# Designing an antibody Fv against a RelE/ParE family toxin

The target is a type II toxin-antitoxin system RelE/ParE family toxin from Streptosporangiaceae.

Target sequence: MAFTIILGSKIAEEQVDSLTDSEFAALMEVYETLRLVPENGEKLKREAPDGSAIRMITHRGIEVIYHIVGHAVEVVIIRVNRFPT

Starting Fv, numbered sequentially along each chain: VH: QVQLVQSGAEVKKPGASVKVSCKASGYNFIKHDISWVRQAPGQGIEWMGWISGFSGTTNYAQKVQGRVTMTTDRSTSTAYMDLRSLRSDDTAVYYCARFPDPGSGYVRYDFAEVVWGQGTTVTVSS VL: DVVMTQSPLSLPVTLGQPASISCRSSQSLVGASGNTYLNWFQQRPGQSPRRLIYKASDRDSGVPDRFSGSGSGTDFTLKISRVEAEDVGFYYCMQDLQLPLTFGGGTKVEIK

Modelled complex:
């Protein structure tokens, strides 16, 4: 079963829009993980408003902050950050 | 501004093929999907399928499965829809559009602009 | 497939008067986040469609506030508070909860 990924805010959409093509390719690899096994991301100590754990995956200079809405089979992206490589 | 510009009208005989192009501008082509829809004269709108700008992955509506091929060319930011074995009931205006991706397998861009091409009239008559 | 049913098929209206278009889906369009994946499109004569409403009730950028959407679940309404001459054309609802994307049959709005 594959999860639907939702960019959770205009800020997240703008972050994705700002990525270079190489950074976007890295993000697409993260999206594959999120669609299939979103539980593999590192749990952070914070929760989303619905009480679900906020999680993080880092990959090739991209940091993705998200939470899982399991009953809807959805992953909600909170932030897509880049960092120096 | 985001813009989709399609190729010109086509007149075809039954059994022929048509290939419609859709040139995108004003955004990073690989970050979005392109859907194709059609509208027969005096009829509603029918979704035909979509193609990922990133991977070229496709999903076709069952009614046209086996007769349609969608492709992209990243270097020209252009999507193509090739419909084969044309029948008279394929007569329609064909549109490309950038929709919020409704789980095209991946990602919904709820805040992204929805853009339609200007349409390409395809007439199939003997 | 999600079946989208619009009514009426034809809606003659008087300029300056309200108009209302109904759309029903064969299943709920509410996703997990609570968003309702129902869109309204306007197609003026000779033009490509443009989106008016998304998420059942949110107006798209540049859409006049005389257009409003309401409803949830399976029953939706597009309202035009005061019809103007430029509002003539076809209106379609569309669901984008799941593939295939499906549209209502359309409603022709015309001035009587």
């Amino acid at each position: 079963m594959a999860f639907t990924i939702i960019l959770g805010s205009k800020i997240a959409e703008e972050q994705v829009d700002s990525l270079t093509d190489s950074e976007f390719a890295a993000l697409m690899e993260v999206y594959e993980t999120l669609r299939l096994v979103p539980e593999n991301g590192e749990k952070l100590k914070r929760e989303a408003p619905d009480g679900s754990a906020i999680r993080m995956i880092t990959h090739r200079g991209i940091e993705v902050i998200y939470h899982i809405v399991g009953h809807a089979v959805e992953v909600v992206i909170i932030r897509v950050n880049r960092f120096p490589t | 501004q985001v813009q989709l510009v399609q190729s010109g009208a086509e007149v075809k005989k039954p059994g022929a093929s048509v290939k419609v192009s859709c040139k995108a501008s004003g955004y990073n082509f690989i970050k979005h999907d392109i859907s194709w829809v059609r509208q027969a004269p005096g009829q509603g709108i029918e979704w035909m399928g979509w193609i990922s700008g990133f991977s070229g992955t496709t999903n076709y509506a069952q009614k046209v499965q086996g007769r349609v091929t969608m492709t992209t060319d990243r270097s020209t930011s252009t999507a193509y829809m090739d419909l084969r074995s044309l029948r008279s009931d394929d007569t329609a205006v064909y549109y490309c559009a950038r929709f919020p991706d409704p789980g095209s397998g991946y990602v919904r861009y709820d805040f992204a602009e929805v853009v339609w091409g200007q349409g390409t009239t395809v007439t199939v008559s003997s | 497939d999600v079946v989208m049913t619009q009514s009426p098929l034809s809606l003659p209206v008087t300029l300056g008067q309200p108009a209302s278009i109904s759309c029903r889906s064969s299943q709920s369009l509410v996703g997990a986040s609570g968003n309702t994946y129902l869109n309204w499109f306007q197609q003026r004569p000779g033009q490509s469609p443009r989106r008016l409403i998304y998420k059942a009730s949110d107006r798209d950028s540049g859409v006049p506030d005389r257009f409003s959407g309401s409803g949830s679940g399976t029953d939706f309404t597009l309202k035009i508070s005061r019809v103007e001459a430029e509002d003539v054309g076809f209106y379609y609802c569309m669901q984008d909860l799941q593939l295939p994307l499906t549209f209502g049959g359309g409603t022709k709005v015309e001035i009587k």

All structures and binding outcomes here are computer predictions, not measurements.

## Round 1: heavy F111→L

The heavy F111→L variant is predicted to bind the target far worse than the starting design. In CDR-H3, heavy F111 lies against target S9, K10 and E13, and its backbone hydrogen-bonds to that glutamate. With leucine there, the antibody cannot be placed reliably on the target. Leucine is still hydrophobic and offers the same backbone, so the loss suggests that this site needs the broad face of an aromatic ring. The mutation is dropped.

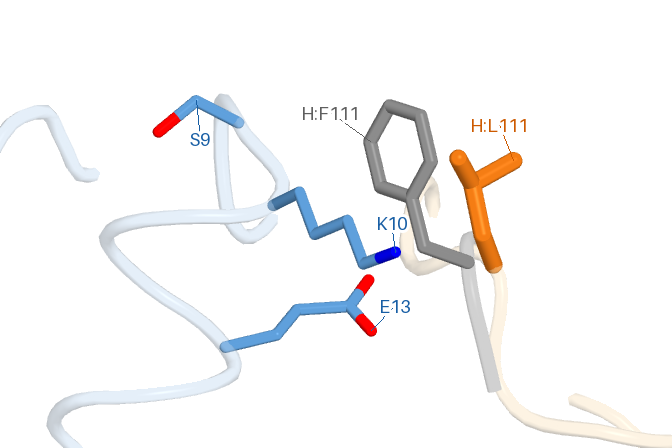
Heavy F111→L, overlaid on the earlier pose, with the old side chain in gray, the new one in orange and target S9, K10 and E13 in blue. Here and below, any dashes link polar atoms that lie close in one sampled model; the description keeps to bonds found in a majority of the models.

## Round 2: heavy G105→R/R108→T

With heavy G105→R/R108→T in place, predicted binding is far weaker. Heavy G105 has no steady contact, but heavy R108 rests against target T4 and I6 and pairs its backbone with target I5 and L7, like a neighbouring β-strand. The variant yields no trustworthy binding geometry. Shortening the arginine may remove useful packing, or replacing the flexible glycine may distort CDR-H3. The effects cannot be separated, and neither mutation is kept.

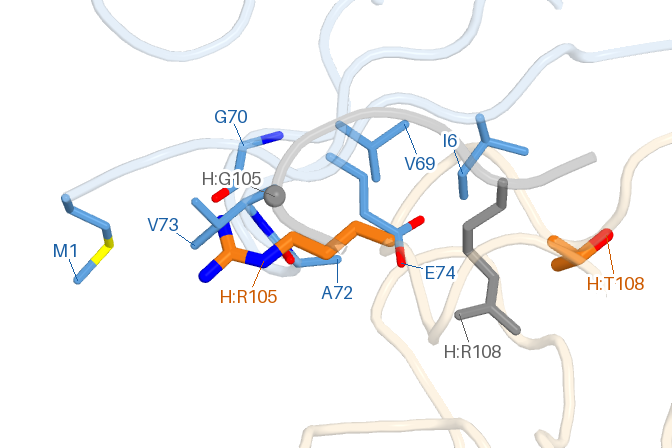
Heavy G105→R/R108→T, overlaid on the earlier pose, with nearby target residues including I6, V69 and E74.

## Round 3: heavy D110→L/F111→W

The heavy D110→L/F111→W variant is expected to bind more strongly. Both positions keep their backbone hydrogen bonds to target E13. Heavy L110 adds a hydrophobic contact with target I6, while heavy W111 covers the same patch as phenylalanine and extends to target G8. Burying more nonpolar surface plausibly explains the gain, though either mutation could be responsible. The pair is carried forward in the best design so far.

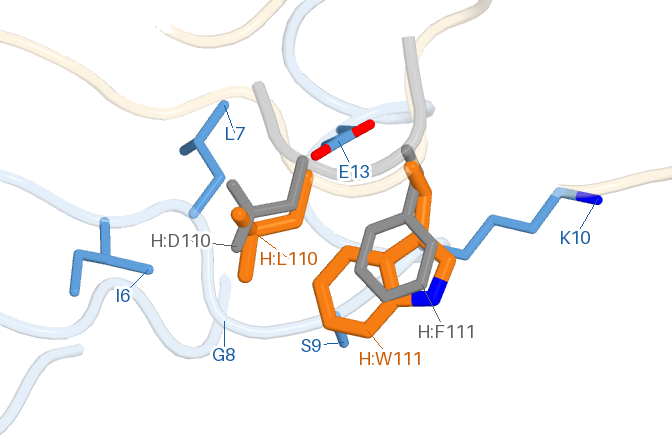
Heavy D110→L/F111→W beside target I6, G8, S9, K10 and E13.

## Round 4: heavy W111→Y/light Y37→R

With heavy W111→Y/light Y37→R, the modelled complex seems about as tightly bound as the best design so far. Tyrosine gives up target G8 but holds S9, K10 and E13, consistent with a site that accepts different aromatic rings. In CDR-L1, light position 37 merely shifts from grazing target E74 to grazing I6.

Elsewhere, heavy Y106 gains contacts with target M28 and E32, and heavy V107 with target L7. Heavy Y106 and R108 lose their backbone bonds to target I5, and heavy L110 leaves target I6. These changes may roughly cancel, and the variant is not adopted.

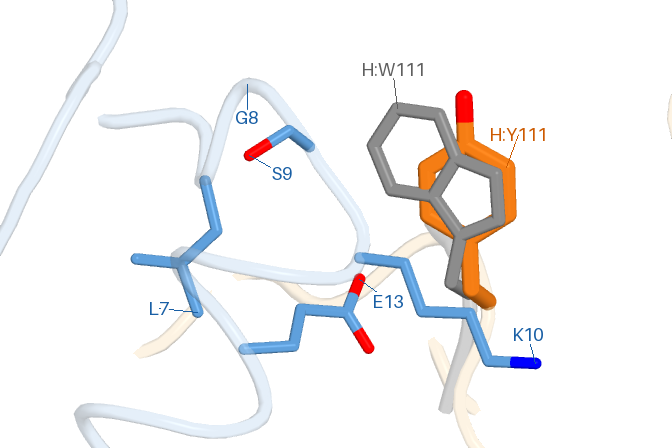
Heavy W111→Y beside target G8, S9, K10 and E13.

## Round 5: heavy K31→S

The heavy K31→S variant binds the target worse, by prediction. In CDR-H1, heavy K31 hydrogen-bonds to the backbone of target V16, D17 and L19 while lying against D17 and F24. A lysine amine suits such a site, where a helix ends and leaves carbonyls exposed.

Serine bonds to target D17 and still touches F24, but appears too short to replace that network. New interactions nearby, including a salt bridge from heavy R74 to target D21, do not make up the difference. Lysine stays.

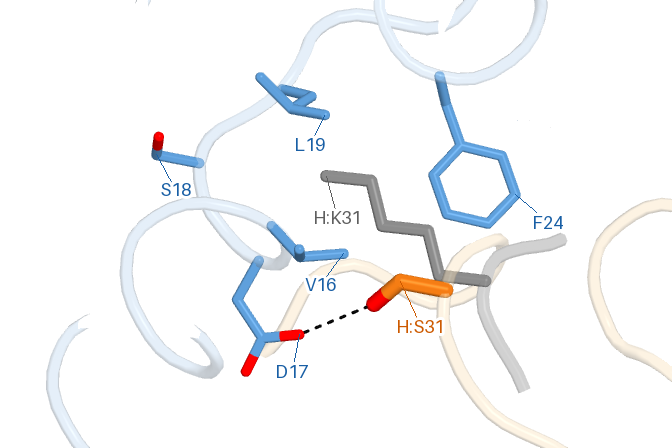
Heavy K31→S with target V16, D17, L19 and F24.

## Round 6: heavy F54→L/G105→V

With heavy F54→L/G105→V in place, the antibody is predicted to bind far worse. Heavy F54, in CDR-H2, sits on a hydrophobic helix face formed by target F24, A25 and M28. In the best design so far, the backbone of heavy G105 also bonds to target T4. The variant has no dependable pose. Leucine may cover the helix poorly, or branched valine may strain CDR-H3, and both are discarded.

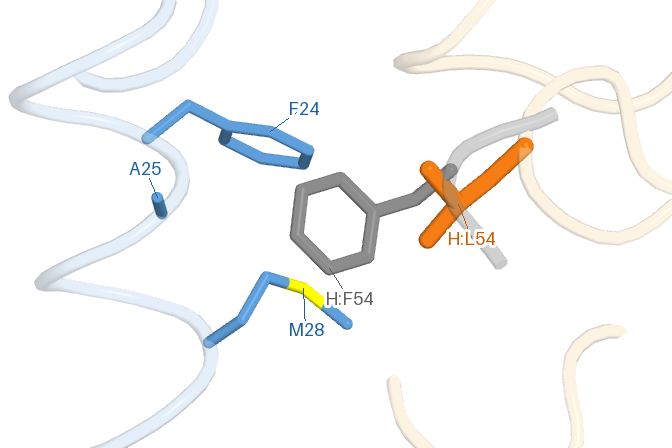
Heavy F54→L with target F24, A25 and M28.

## Round 7: heavy I30→F/K31→N

The heavy I30→F/K31→N variant is expected to bind far less strongly. Heavy I30 normally leans on target D21 and F24, beside the lysine's hydrogen-bond network, and no convincing complex emerges once both are replaced. Asparagine, like serine, probably lacks the necessary reach, although the bulkier phenylalanine may contribute. Neither is retained.

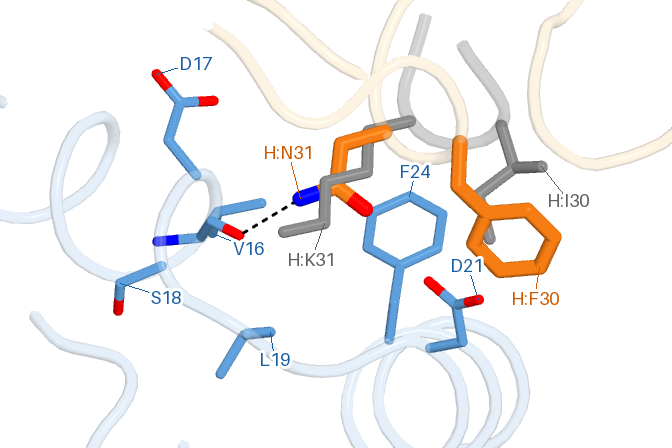
Heavy I30→F/K31→N with target V16, D17, L19, D21 and F24.

## Round 8: heavy N28→Q/light S33→R

With heavy N28→Q/light S33→R, the computed complex seems more loosely bound. Heavy Q28 preserves the CDR-H1 hydrogen bond to target D21 and also reaches the backbone of target L19. Light S33 touches and hydrogen-bonds to target E74, whereas arginine lies against target V76 and forms no salt bridge with the glutamate. Losing the close polar contact is a plausible cause, though it is not tested alone. The pair is set aside.

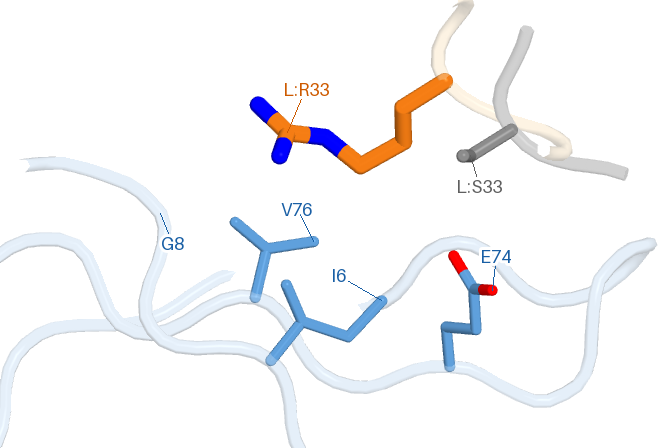
Light S33→R, with the earlier binder overlaid on the new pose, near target I6, G8, E74 and V76.

## Round 9: heavy K31→L/light Y37→V

The heavy K31→L/light Y37→V variant is predicted to bind the target far worse. Its placement is too uncertain to assign contacts. Light Y37 only skims target E74, whereas heavy K31 engages the target backbone through side-chain hydrogen bonds that leucine cannot make. Losing the lysine is therefore the likelier explanation, but the valine cannot be ruled out. Both mutations are dropped.

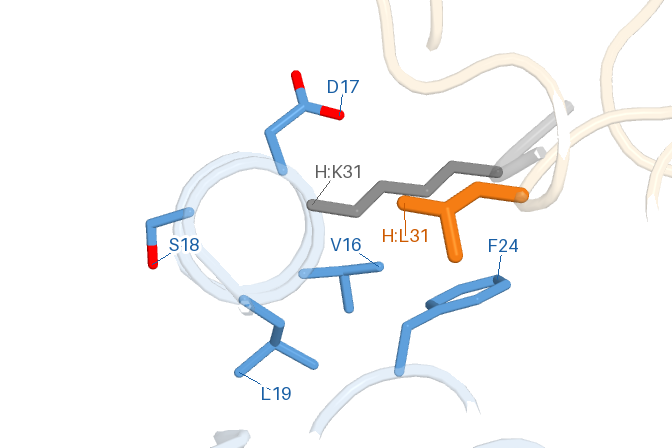
Heavy K31→L, overlaid on the earlier pose, with target V16, D17, L19 and F24.

## Round 10: heavy F54→D

With heavy F54→D in place, modelled binding is weaker. Where the ring covers target F24, A25 and M28, aspartate only brushes M28. Heavy I30 also loses target D21, and heavy L110 loses target I6, although CDR-H1 gains contacts with target V16 and D17. A short, charged side chain is costly to bury and appears ill suited to this nonpolar helix face. Phenylalanine remains.

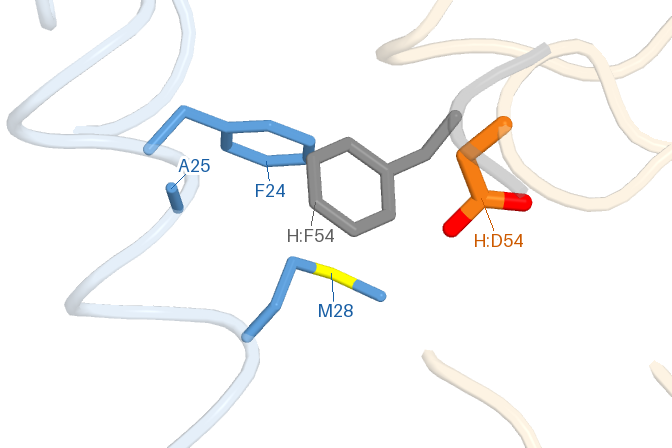
Heavy F54→D with target F24, A25 and M28.

## Round 11: heavy Y106→G

The heavy Y106→G variant is expected to bind more strongly. Tyrosine rests on target R35 and pairs its backbone with target I5, while glycine makes only glancing contact with target Y31 and R35. Heavy V107 gains target L7, but heavy R108 loses target T4 and heavy L110 loses target I6.

These contacts do not explain the improvement. Glycine may let CDR-H3 settle with less strain. The mutation joins heavy L110 and W111 in the best design so far.

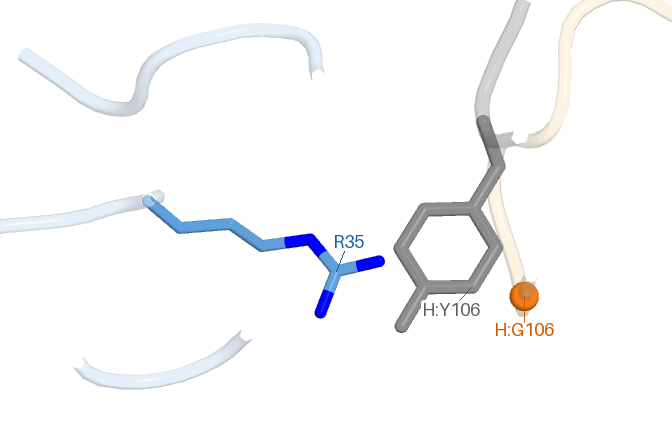
Heavy Y106→G, with the earlier binder overlaid on the new pose, beside target R35.

## Round 12: light Y37→N

With light Y37→N, the predicted complex seems about as tightly bound. The tyrosine now just grazes target I6, and asparagine makes no lasting contact. The ring apparently contributes little at this edge of the interface. The best design so far keeps its tyrosine.

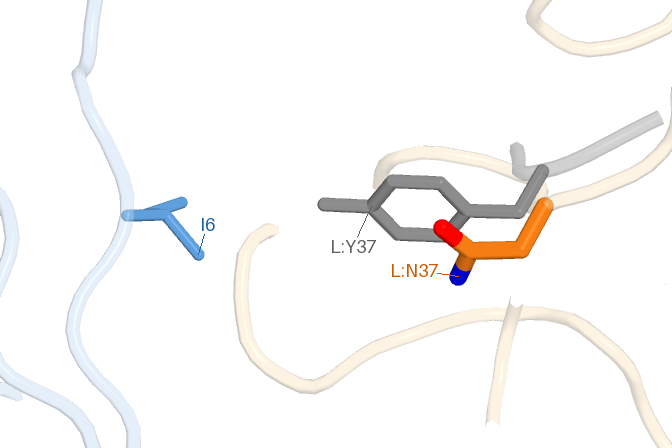
Light Y37→N near target I6.

## Round 13: heavy I30→F/R108→Y

The heavy I30→F/R108→Y variant is computed to bind the target worse. Heavy F30 meets target D21 and F24, as isoleucine does. Heavy Y108 forms backbone bonds to target I5 and L7 but lacks the arginine's packing against I6. The flexible arginine may fit that strand better, or phenylalanine may crowd CDR-H1. The contacts leave the cause open, and neither mutation is kept.

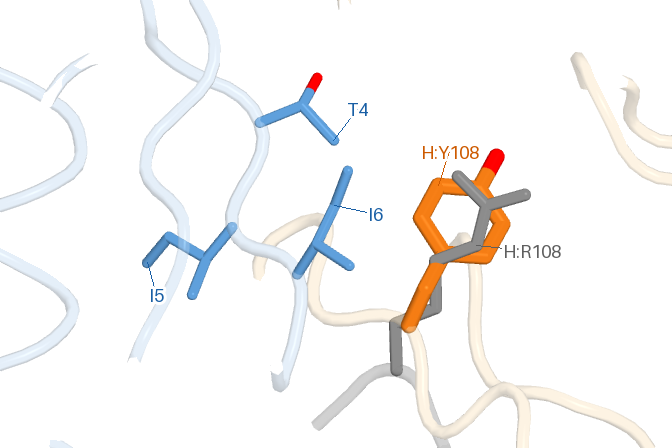
Heavy R108→Y with target T4, I5 and I6.

## Round 14: heavy K31→F/G106→Y

With heavy K31→F/G106→Y in place, the antibody is predicted to bind far worse. Heavy F31 lies against target D17, L19 and F24 but loses the lysine's bonds to the target backbone, even as heavy H32 gains a bond to D17. Heavy Y106 recovers its contacts with target I5 and R35, yet reverses a favorable mutation. Both changes plausibly contribute, and both are rejected.

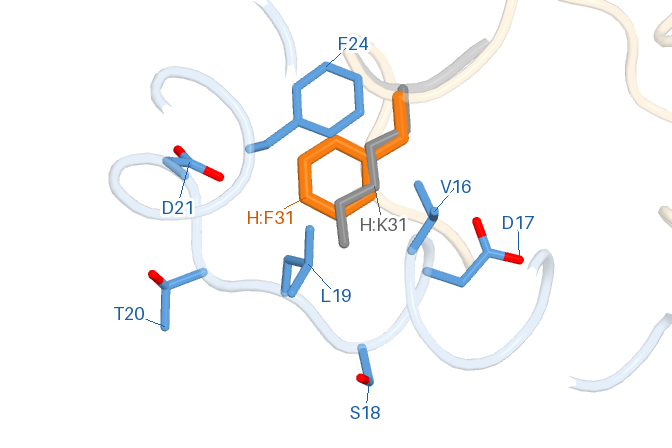
Heavy K31→F with target V16, D17, L19, D21 and F24.

## Round 15: heavy H32→R/G105→P

The heavy H32→R/G105→P variant is expected to bind more strongly. Heavy H32 has only a faint contact with target D17, and arginine has no steady partner. Heavy P105 brushes target R35, where glycine has no lasting contact.

The clearer changes lie elsewhere: the backbone of heavy G103 gains a hydrogen bond to target R35, and light S33 gains one to target E74. Proline may hold CDR-H3 in a favorable shape, and arginine may complement the acidic surface nearby from a distance, but neither effect is isolated. Both mutations are carried forward.

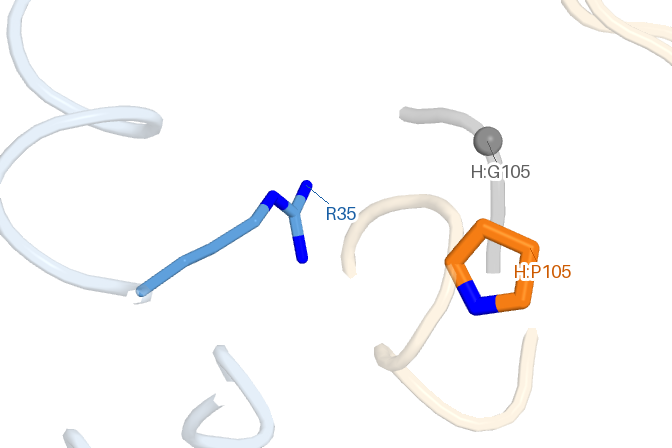
Heavy G105→P beside target R35.

## The final design

The best design overall carries heavy H32→R/G105→P/Y106→G/D110→L/F111→W. It is predicted to bind far better than the starting Fv, with moderate confidence in the modelled interface.

Final sequence: VH: QVQLVQSGAEVKKPGASVKVSCKASGYNFIKRDISWVRQAPGQGIEWMGWISGFSGTTNYAQKVQGRVTMTTDRSTSTAYMDLRSLRSDDTAVYYCARFPDPGSPGVRYLWAEVVWGQGTTVTVSS VL: DVVMTQSPLSLPVTLGQPASISCRSSQSLVGASGNTYLNWFQQRPGQSPRRLIYKASDRDSGVPDRFSGSGSGTDFTLKISRVEAEDVGFYYCMQDLQLPLTFGGGTKVEIK

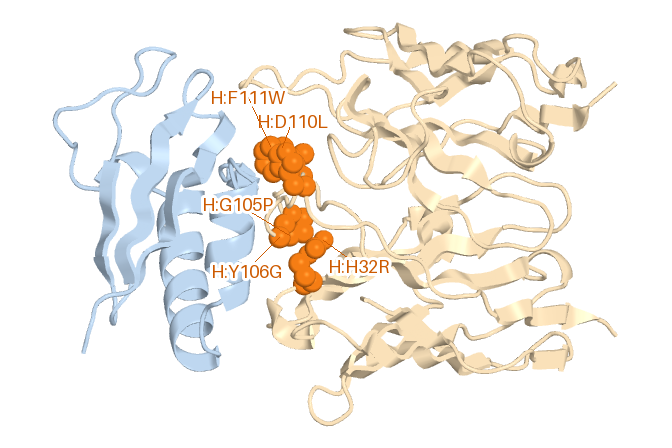
The whole final complex, with the target in pale blue, the binder in pale orange and side chains that differ from the start as orange spheres.

## What this target wants from a binder

On the target's helices, the predictions favor lysine at heavy 31, reaching the backbone of target V16, D17 and L19, and phenylalanine at heavy 54, covering target F24, A25 and M28. Heavy N28 and I30 support them at target D21. On the other flank, the small, polar light S33 suits target E74.

Along the target's strand, they favor hydrophobic packing by heavy V107 and an arginine at heavy 108 that lies against target I6 while its backbone pairs with I5 and L7. The backbone of heavy 110 to 112 holds target E13, with an aromatic ring at heavy 111. Tryptophan there is favored together with heavy L110. Heavy G106, and P105 together with R32, help despite little direct side-chain contact, which suggests that loop shape matters too.

The predictions argue against short or nonpolar replacements for heavy K31, aspartate at heavy 54 and leucine at heavy 111. Replacing heavy R108 or light S33, or putting arginine or valine at heavy 105, also looks risky, although that evidence comes only from paired mutations.